User: The target is an Asp23/Gls24 family envelope stress response protein from Actinomycetota, and the binder is a nanobody.

Target: MEGQASISSEVLARYAADAAREIDGVRGLVASQLYRHRGVRVSSEDGAVSIELHLDVDWGARFPELGRDVQQRVLEYLERMTGSRPAAVNVVIDSVGPSQ

Starting design: QVQLQESGGGLVQAGGSLRLSCTTSGFTFNPLAISWFRQAPGEEREFVGEISWSNGNTRYADSVKGRFTISRDNAKNTFYLQMNSLKTEDTAVYYCARLRYVVTPSGVSIELDPWGQGTQVTVSS

Modelled complex:
């Protein structure tokens, strides 16, 4: 008996976005109409999944620390929910919220 | 696709002033930073100055410090380069670029993307 079960890019993107929103300083995700689900781009090569998140962050956020925190949380959450770690998680900080 | 457009360039006499604008299209979000560069014929692009997101901090190349001021309009997606006490050496095409901060498994980097198409500033003696 053969069959292949895989988690859709939309579901992976939703999990990644949910994990990212848990990190203090993340205001939300910056969506693109063309390629990204909820500000998340999912790609797959030979079963190796890569995740790219585009973030809007708080005024005054410490970008390196925030980016690494998001990266780690997404990795941990996707592993827990899907049983495997993505090959890569890239965090792109595109925008910052208003001051104050 | 997000695009940047410079405007406000032109011909001005030495000692004069110009204000350049950098307007974004395609997004309404506040960028991390906007950097200004310039390029004279036959030369590489040269950093002019930058305005940062976190507190509105600015920094400038030594060659323009005290003469140029970068600001933003909170009500618009527009950034300004105010150029005072212009010299003939300020003649160049001026560009704005958006700064992005990228974290990958291998490390962190800063990217300038997108760039504007440029606006010519010519300072005559």
């Amino acid at each position: 008996m053969e069959g292949q079960a895989s988690i859709s890019s939309e579901v992976l993107a939703r999990y990644a976005a949910d994990a990212a929103r848990e990190i203090d300083g993340v205001r939300g995700l910056v969506a693109s109409q063309l390629y990204r689900h909820r500000g998340v781009r999912v790609s797959s090569e030979d079963g190796a999944v890569s995740i790219e998140l585009h973030l809007d962050v708080d005024w005054g956020a410490r970008f390196p620390e925030l980016g690494r925190d998001v990266q780690q949380r997404v990795l941990e959450y996707l592993e827990r929910m899907t049983g495997s770690r993505p090959a890569a998680v890239n965090v792109v900080i595109d925008s910052v919220g208003p001051s104050q | 696709q997000v695009q940047l457009q410079e405007s406000g360039g032109g011909l001005v006499q030495a000692g004069g002033s110009l204000r350049l604008s950098c307007t974004t299209s395609g997004f309404t979000f506040n960028p991390l930073a906007i950097s200004w560069f310039r390029q004279a014929p036959g030369e590489e692009r040269e950093f002019v100055g930058e305005i940062s997101w976190s507190n509105g901090n600015t920094r400038y190349a030594d060659s323009v410090k005290g003469r140029f001021t970068i600001s933003r309009d909170n009500a618009k997606n527009t950034f300004y380069l105010q150029m005072n006490s212009l010299k003939t050496e300020d003649t160049a095409v001026y560009y704005c670029a958006r700064l992005r901060y990228v974290v990958t498994p291998s490390g962190v980097s800063i990217e300038l993307d997108p760039w504007g198409q440029g606006t010519q500033v010519t300072v005559s003696s």

Where do they meet?

Expert: The site is a target strand running through Val91, Ile93 and Val96, beside a helix bearing Phe63, Gly67 and Gln71. The nanobody's CDR1 and CDR3 loops hydrogen bond to the strand's backbone, while CDR2 reaches target Trp59. All structures and outcomes here are computed predictions, not measurements. Numbering is sequential along each chain, with no antibody scheme.

User: What does the swap L32I do in CDR1?

Expert: Predicted binding is about the same. Binder Leu32 rests against target Phe63, Ile93, Asp94 and Ser95. Isoleucine keeps Phe63 and Ser95 and trades the others for Val96, so either aliphatic shape seems acceptable. The starting sequence remains the working design.

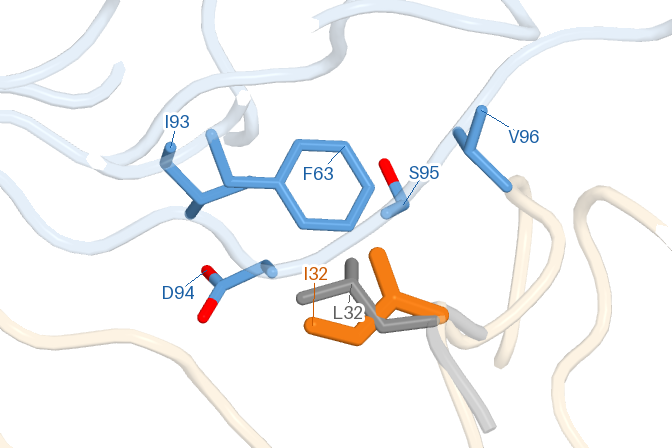
L32I is shown near target Phe63 and Ile93 to Val96, with the old side chain gray, the new one orange and target residues blue. These views use one predicted model apiece and draw its polar contacts as dashes; the text counts only contacts that most of the models share.

User: What about F29Y with S54G?

Expert: Predicted binding hardly changes. Binder Tyr29 keeps phenylalanine's contacts with target Val30 and Ser95 and adds Asp56. In CDR2, Gly54 preserves the backbone hydrogen bond to target Trp59, which needs no side chain. Neither swap is kept.

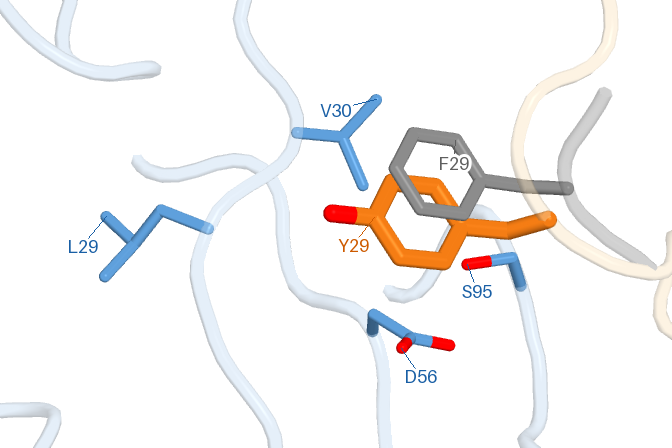
F29Y is shown with target Leu29, Val30, Asp56 and Ser95.

User: And P31S, R98E and P105L together?

Expert: Predicted binding is much weaker, and the variant is dropped. Beforehand, binder Pro105 sits against target Ala88, while Pro31 and Arg98 graze target Asp94. The variant cannot be placed reliably. Glutamate may repel Asp94, and losing prolines may loosen the loops, but these possibilities cannot be separated.

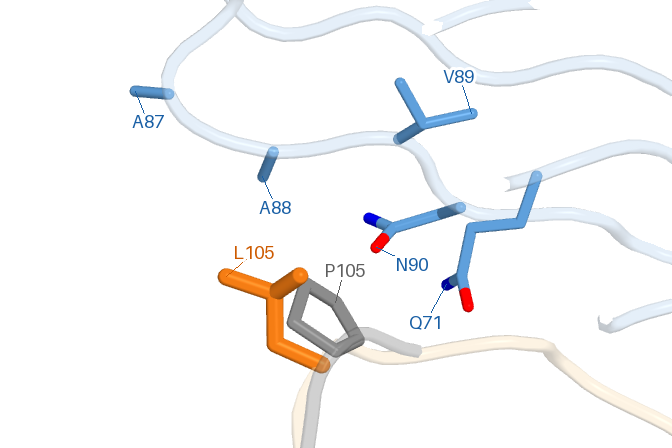
P105L is overlaid on the earlier design's pose, near target Gln71 and Ala87 to Asn90.

User: How does F29Y fare with R100Y?

Expert: This pair makes predicted binding far weaker and is discarded. In CDR3, Arg100 lies against target Val92 and forms a salt bridge with Asp94, which tyrosine cannot do. No dependable pose emerges, but since F29Y is tolerated alongside S54G, losing the arginine is the likelier cause.

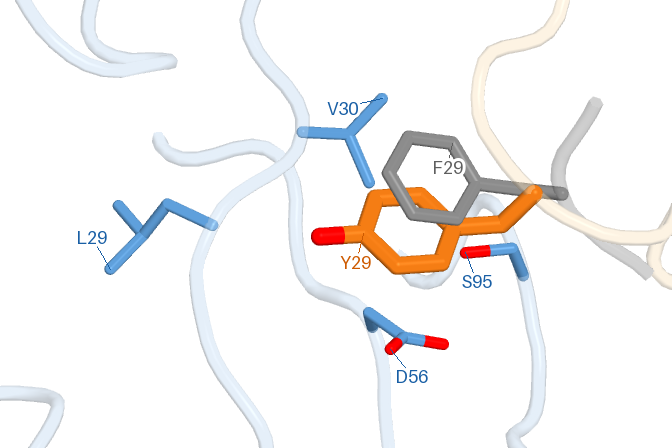
F29Y appears beside target Leu29, Val30, Asp56 and Ser95.

User: What happens with N30W, L32S and S54N?

Expert: Predicted binding is weaker, so the working design stands. Binder Asn30 and Ser54 make backbone hydrogen bonds with target Val96 and Trp59, respectively, and the variant's own contacts are uncertain. Serine may cover target Phe63 and Ile93 less well than Leu32, though any of the swaps could contribute.

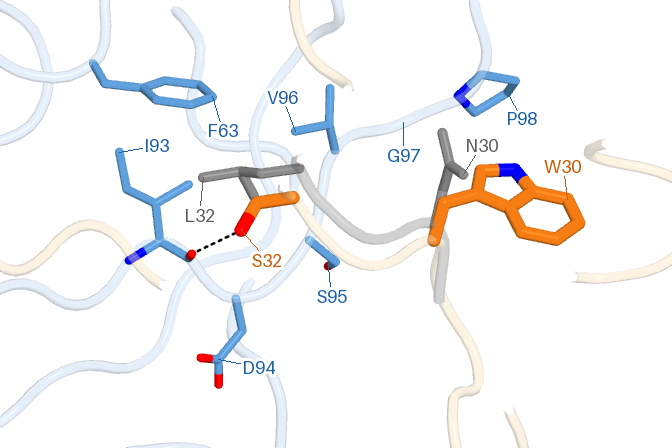
L32S and N30W are shown with target Phe63 and Ile93 to Pro98.

User: What about S54I alone?

Expert: Predicted binding is stronger. Binder position 54 gives up its backbone hydrogen bond to target Trp59 and instead leans on target Phe63. Covering that aromatic ring with a nonpolar side chain plausibly outweighs the lost bond. This variant becomes the working design.

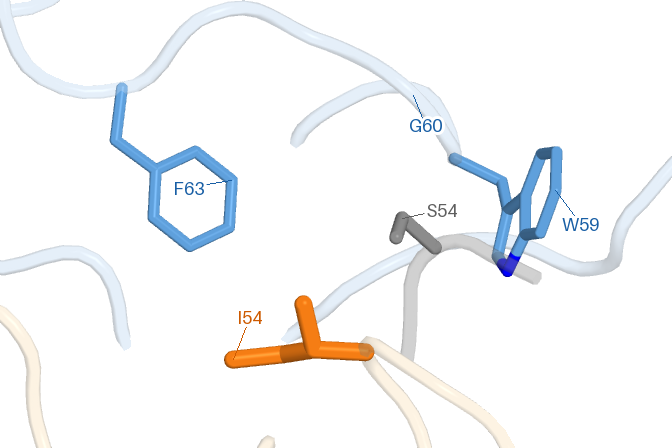
S54I is shown with target Trp59, Gly60 and Phe63.

User: From there, what do L32I, I54F and V103I do?

Expert: They strengthen predicted binding, and all are carried forward. In CDR3, Ile103 keeps valine's contact with target Gly67 and backbone bond to Val91, while its extra carbon extends the packing to Val91 and Ile93. Binder Phe54 meets target Trp59 in place of Phe63, and binder Ile32 holds Phe63 and Ile93 but leaves Asp94 and Ser95. Elsewhere, binder Val108 gains target Pro64, and binder Tyr101 loses its packing against Ile93. Better hydrophobic filling is a reasonable inference, but no single swap earns the credit.

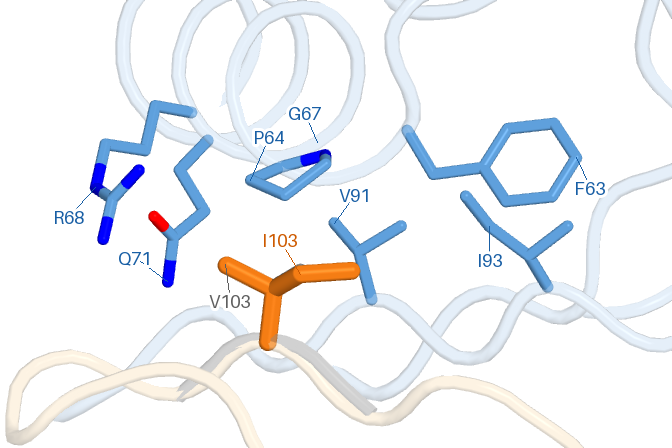
V103I is shown among target residues including Gly67, Gln71, Val91 and Ile93.

User: What does Y101I do in CDR3?

Expert: It leaves predicted binding essentially level and is not adopted. Like tyrosine, isoleucine touches target Phe63 and bonds backbone to backbone with Ile93, suggesting that a ring is optional here. Binder Ile103 also gains a backbone hydrogen bond to target Gln71, without evident benefit.

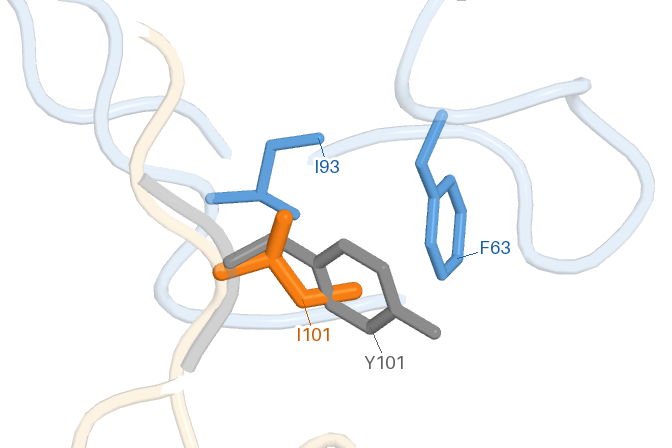
Y101I is shown with target Phe63 and Ile93.

User: And N30P?

Expert: Predicted binding weakens, so Asn30 stays. Its backbone hydrogen bond with target Val96 gives way to glancing contact, perhaps because proline restricts the loop's shape. Binder Ile32 gains target Asp94 and Ser95, but binder Trp53 leaves Val96, and the salt bridge that the working design now has between its Arg98 and target Asp94 disappears.

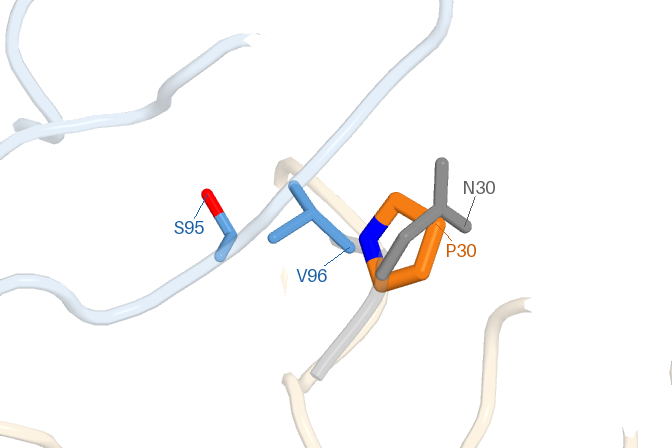
N30P is shown with target Ser95 and Val96.

User: How about F29G with E111D?

Expert: Stronger binding is predicted, making this the working design. By now binder Phe29 only brushes target Ser95, and glycine likewise skims Ser95 and Val96. Binder position 111 has no steady target contact either way. Binder Asn30 gains a further hydrogen bond to Val96's backbone and Tyr101 regains its packing with target Ile93, while binder Trp53 loses Val96 and Arg100 loses a hydrogen bond to target His54. Glycine may let CDR1 settle against the strand, though neither swap is isolated.

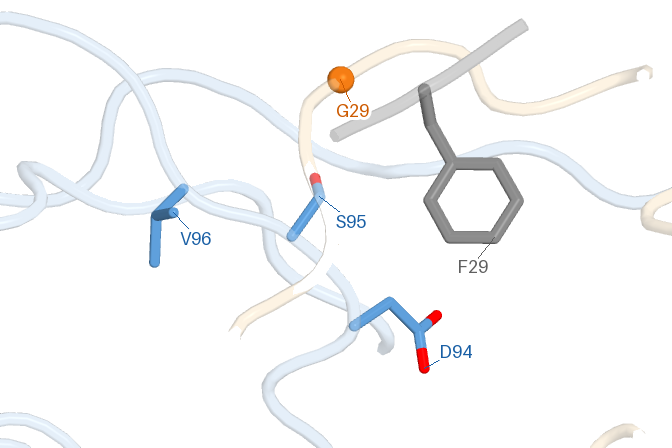
F29G is shown with target Asp94, Ser95 and Val96.

User: What follows from G29Y and I32L?

Expert: Predicted binding becomes much weaker, and both are rejected. Binder Tyr29 reaches target Val30, Asp56 and Ser95, while Leu32 keeps target Phe63 and Ile93 and adds Val96. These added contacts do not explain the loss. Since leucine and isoleucine perform alike in the starting design, suspicion falls more on replacing glycine.

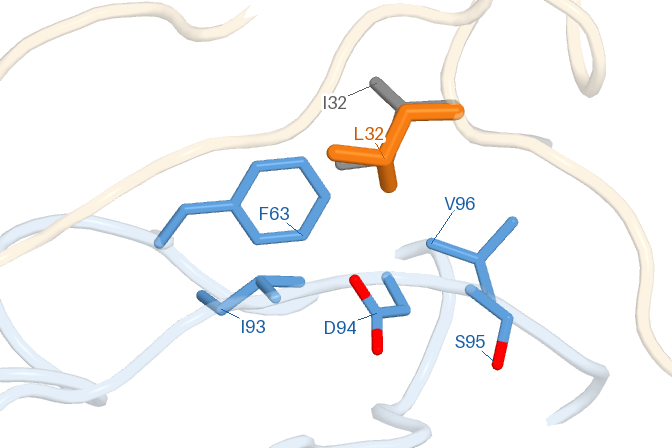
I32L is shown with target Phe63 and Ile93 to Val96.

User: What about F54K, R100F and Y101R?

Expert: Far weaker binding is predicted, with no trustworthy pose, so none is kept. The swaps put charges where binder rings meet target Trp59, Phe63 and Ile93, and a ring where binder Arg100 pairs with target Asp94. Each looks chemically mismatched, but their shares are unknown.

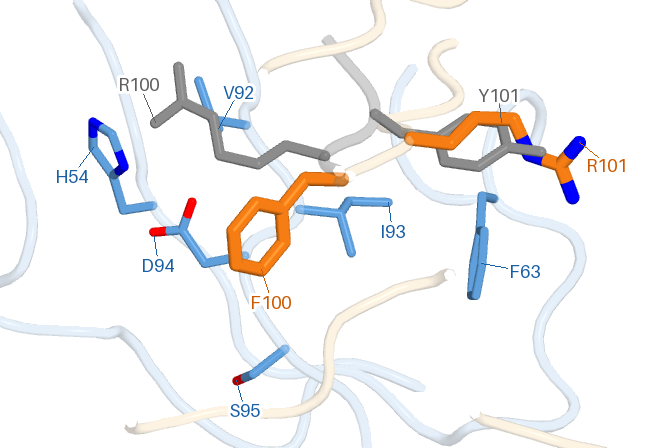
Y101R and R100F are overlaid on the earlier design's pose, near target His54, Phe63 and Val92 to Ser95.

User: And N30P, F54L and Y101I?

Expert: The variant has much weaker predicted binding and is set aside. Binder Pro30 retains a backbone bond with target Val96 here, but lacks asparagine's additional hydrogen bond. Binder Leu54 still meets target Trp59, and Ile101 keeps tyrosine's contacts. The single swaps point toward proline, though the smaller side chain at 54 may also matter.

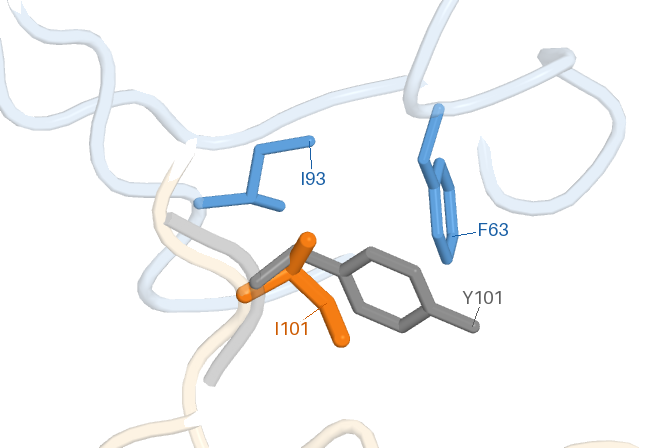
Y101I appears beside target Phe63 and Ile93.

User: How do P31A, W53M and Y101F fare?

Expert: They weaken predicted binding greatly and are not retained. Binder Trp53 now rests on target Trp59, which methionine scarcely reaches. Binder Ala31 loses proline's light touch on the strand, and Asn30 loses its extra bond to target Val96. Binder Phe101 keeps tyrosine's contacts and adds target Pro64, and Phe54 gains target Phe63, so the cost more plausibly comes from position 31 or 53.

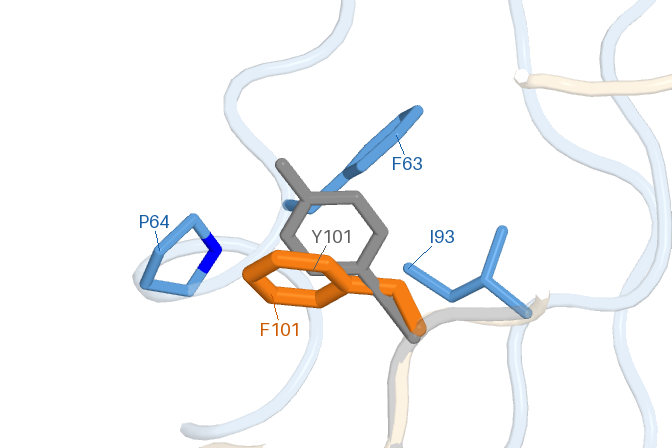
Y101F is shown with target Phe63, Pro64 and Ile93.

User: What do F54E, R98Y and R100G give?

Expert: Much weaker predicted binding, leaving the working design unchanged. The binder's salt bridges to target Asp94 vanish, as Tyr98 makes no steady contact and Gly100 only skims the strand. Binder Glu54 still touches target Trp59, but contacts fall away along CDR3, including Thr104's bond to target Gln71. New ones, such as binder Gln1 with target Gln33, apparently cannot replace the charge pairing.

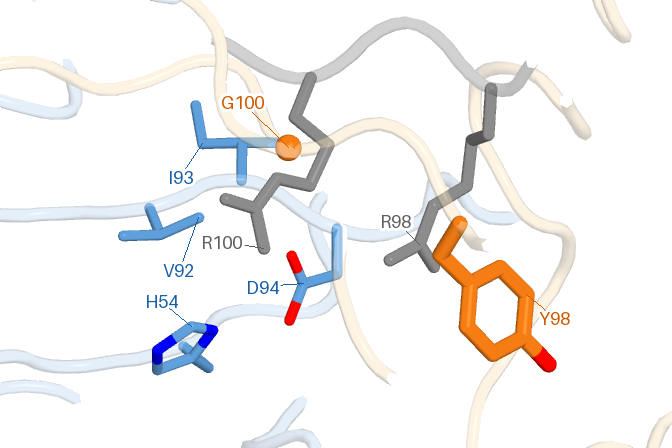
R100G and R98Y are shown with target His54, Val92, Ile93 and Asp94.

User: What does Y101R do by itself?

Expert: Predicted binding is weaker, so tyrosine stays. Arginine keeps target Phe63 and the backbone bond to Ile93 but no longer packs against Ile93. Binder Arg100 gains packing with target Asp94, and Ile103 a backbone bond to target Gln71. Given that isoleucine is tolerated, a charge probably suits this nonpolar patch poorly.

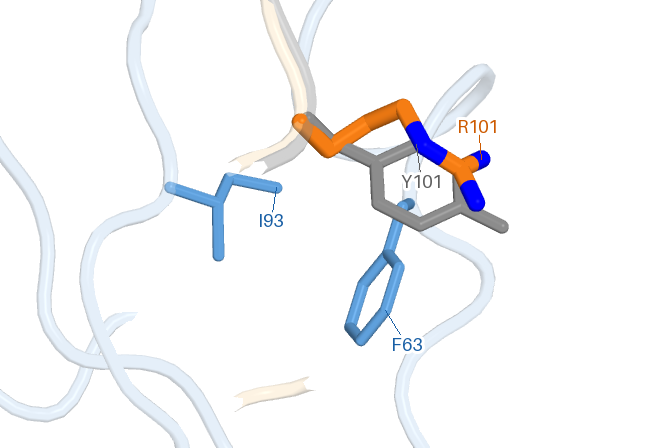
Y101R is shown with target Phe63 and Ile93.

User: What about I32W, W53I and I103S?

Expert: Predicted binding is far weaker, and the variant is dropped. Binder Ser103 keeps its backbone bond to target Val91 and bonds to Gln71, but loses isoleucine's fit against Gly67, Val91 and Ile93. Binder Trp32 touches target Phe63 and Val96 and bonds to Ile93's backbone, while Ile53 stays on target Trp59. The pose shifts, and binder Arg100 loses its salt bridge. The new polar bonds seem a poor substitute, although the bulk at 32 could also be responsible.

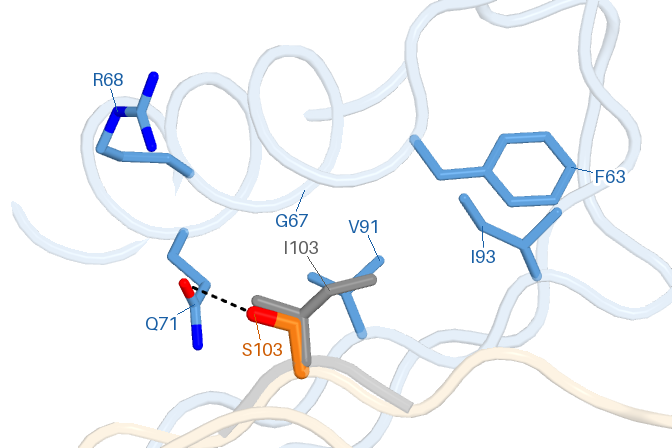
I103S is shown among target residues including Gly67, Gln71, Val91 and Ile93.

User: And N30V with R98N?

Expert: Together they make predicted binding much weaker, and neither is kept. Binder Val30 lies against target Val96 and retains the backbone pairing, but cannot make asparagine's side-chain hydrogen bond. Binder Asn98, shorter than arginine and neutral, forfeits the salt bridge to target Asp94, and Tyr101 loses packing with target Ile93. These losses probably outweigh new contacts from binder Gln1 and Thr28.

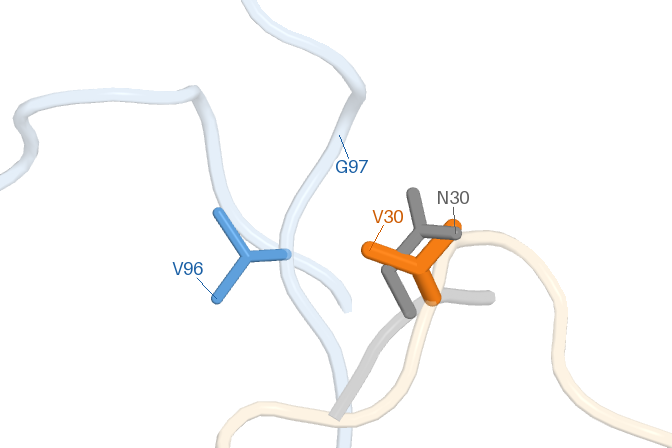
N30V is shown with target Val96 and Gly97.

User: Which design is best overall?

Expert: The working design carrying F29G, L32I, S54F, V103I and E111D. Its predicted binding is far stronger than the starting design's, and its interface is confidently modelled.

Final design: QVQLQESGGGLVQAGGSLRLSCTTSGFTGNPIAISWFRQAPGEEREFVGEISWFNGNTRYADSVKGRFTISRDNAKNTFYLQMNSLKTEDTAVYYCARLRYVITPSGVSIDLDPWGQGTQVTVSS

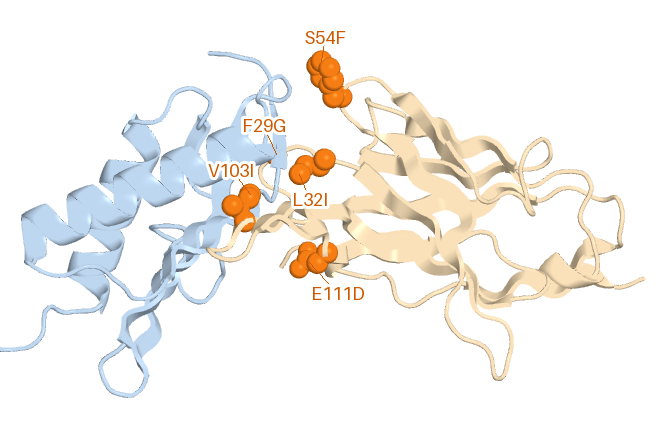
The final complex shows the target in pale blue and the binder in pale orange, with side chains that differ from the start as orange spheres.

User: What does this target want from a binder?

Expert: The predictions favor backbone pairing with its strand, from binder positions 30, 101 and 103 to target Val96, Ile93 and Val91, respectively. Asparagine at 30 adds a further hydrogen bond, and arginines at 98 and 100 match the charge of target Asp94.

Around these, they favor nonpolar cover: an aliphatic residue at 32 and tyrosine or isoleucine at 101 by target Phe63 and Ile93, isoleucine at 103 between strand and helix, and aromatic rings at 53 and 54 against target Trp59. Glycine appears to suit position 29, although the preferences at 29, 53 and 103, and for a ring at 54, rest on combined swaps.

They argue against proline at 30, arginine at 101, removing the arginines facing Asp94, and small polar residues at 32 or 103. Adding bulk merely to touch more of the target does not reliably strengthen predicted binding.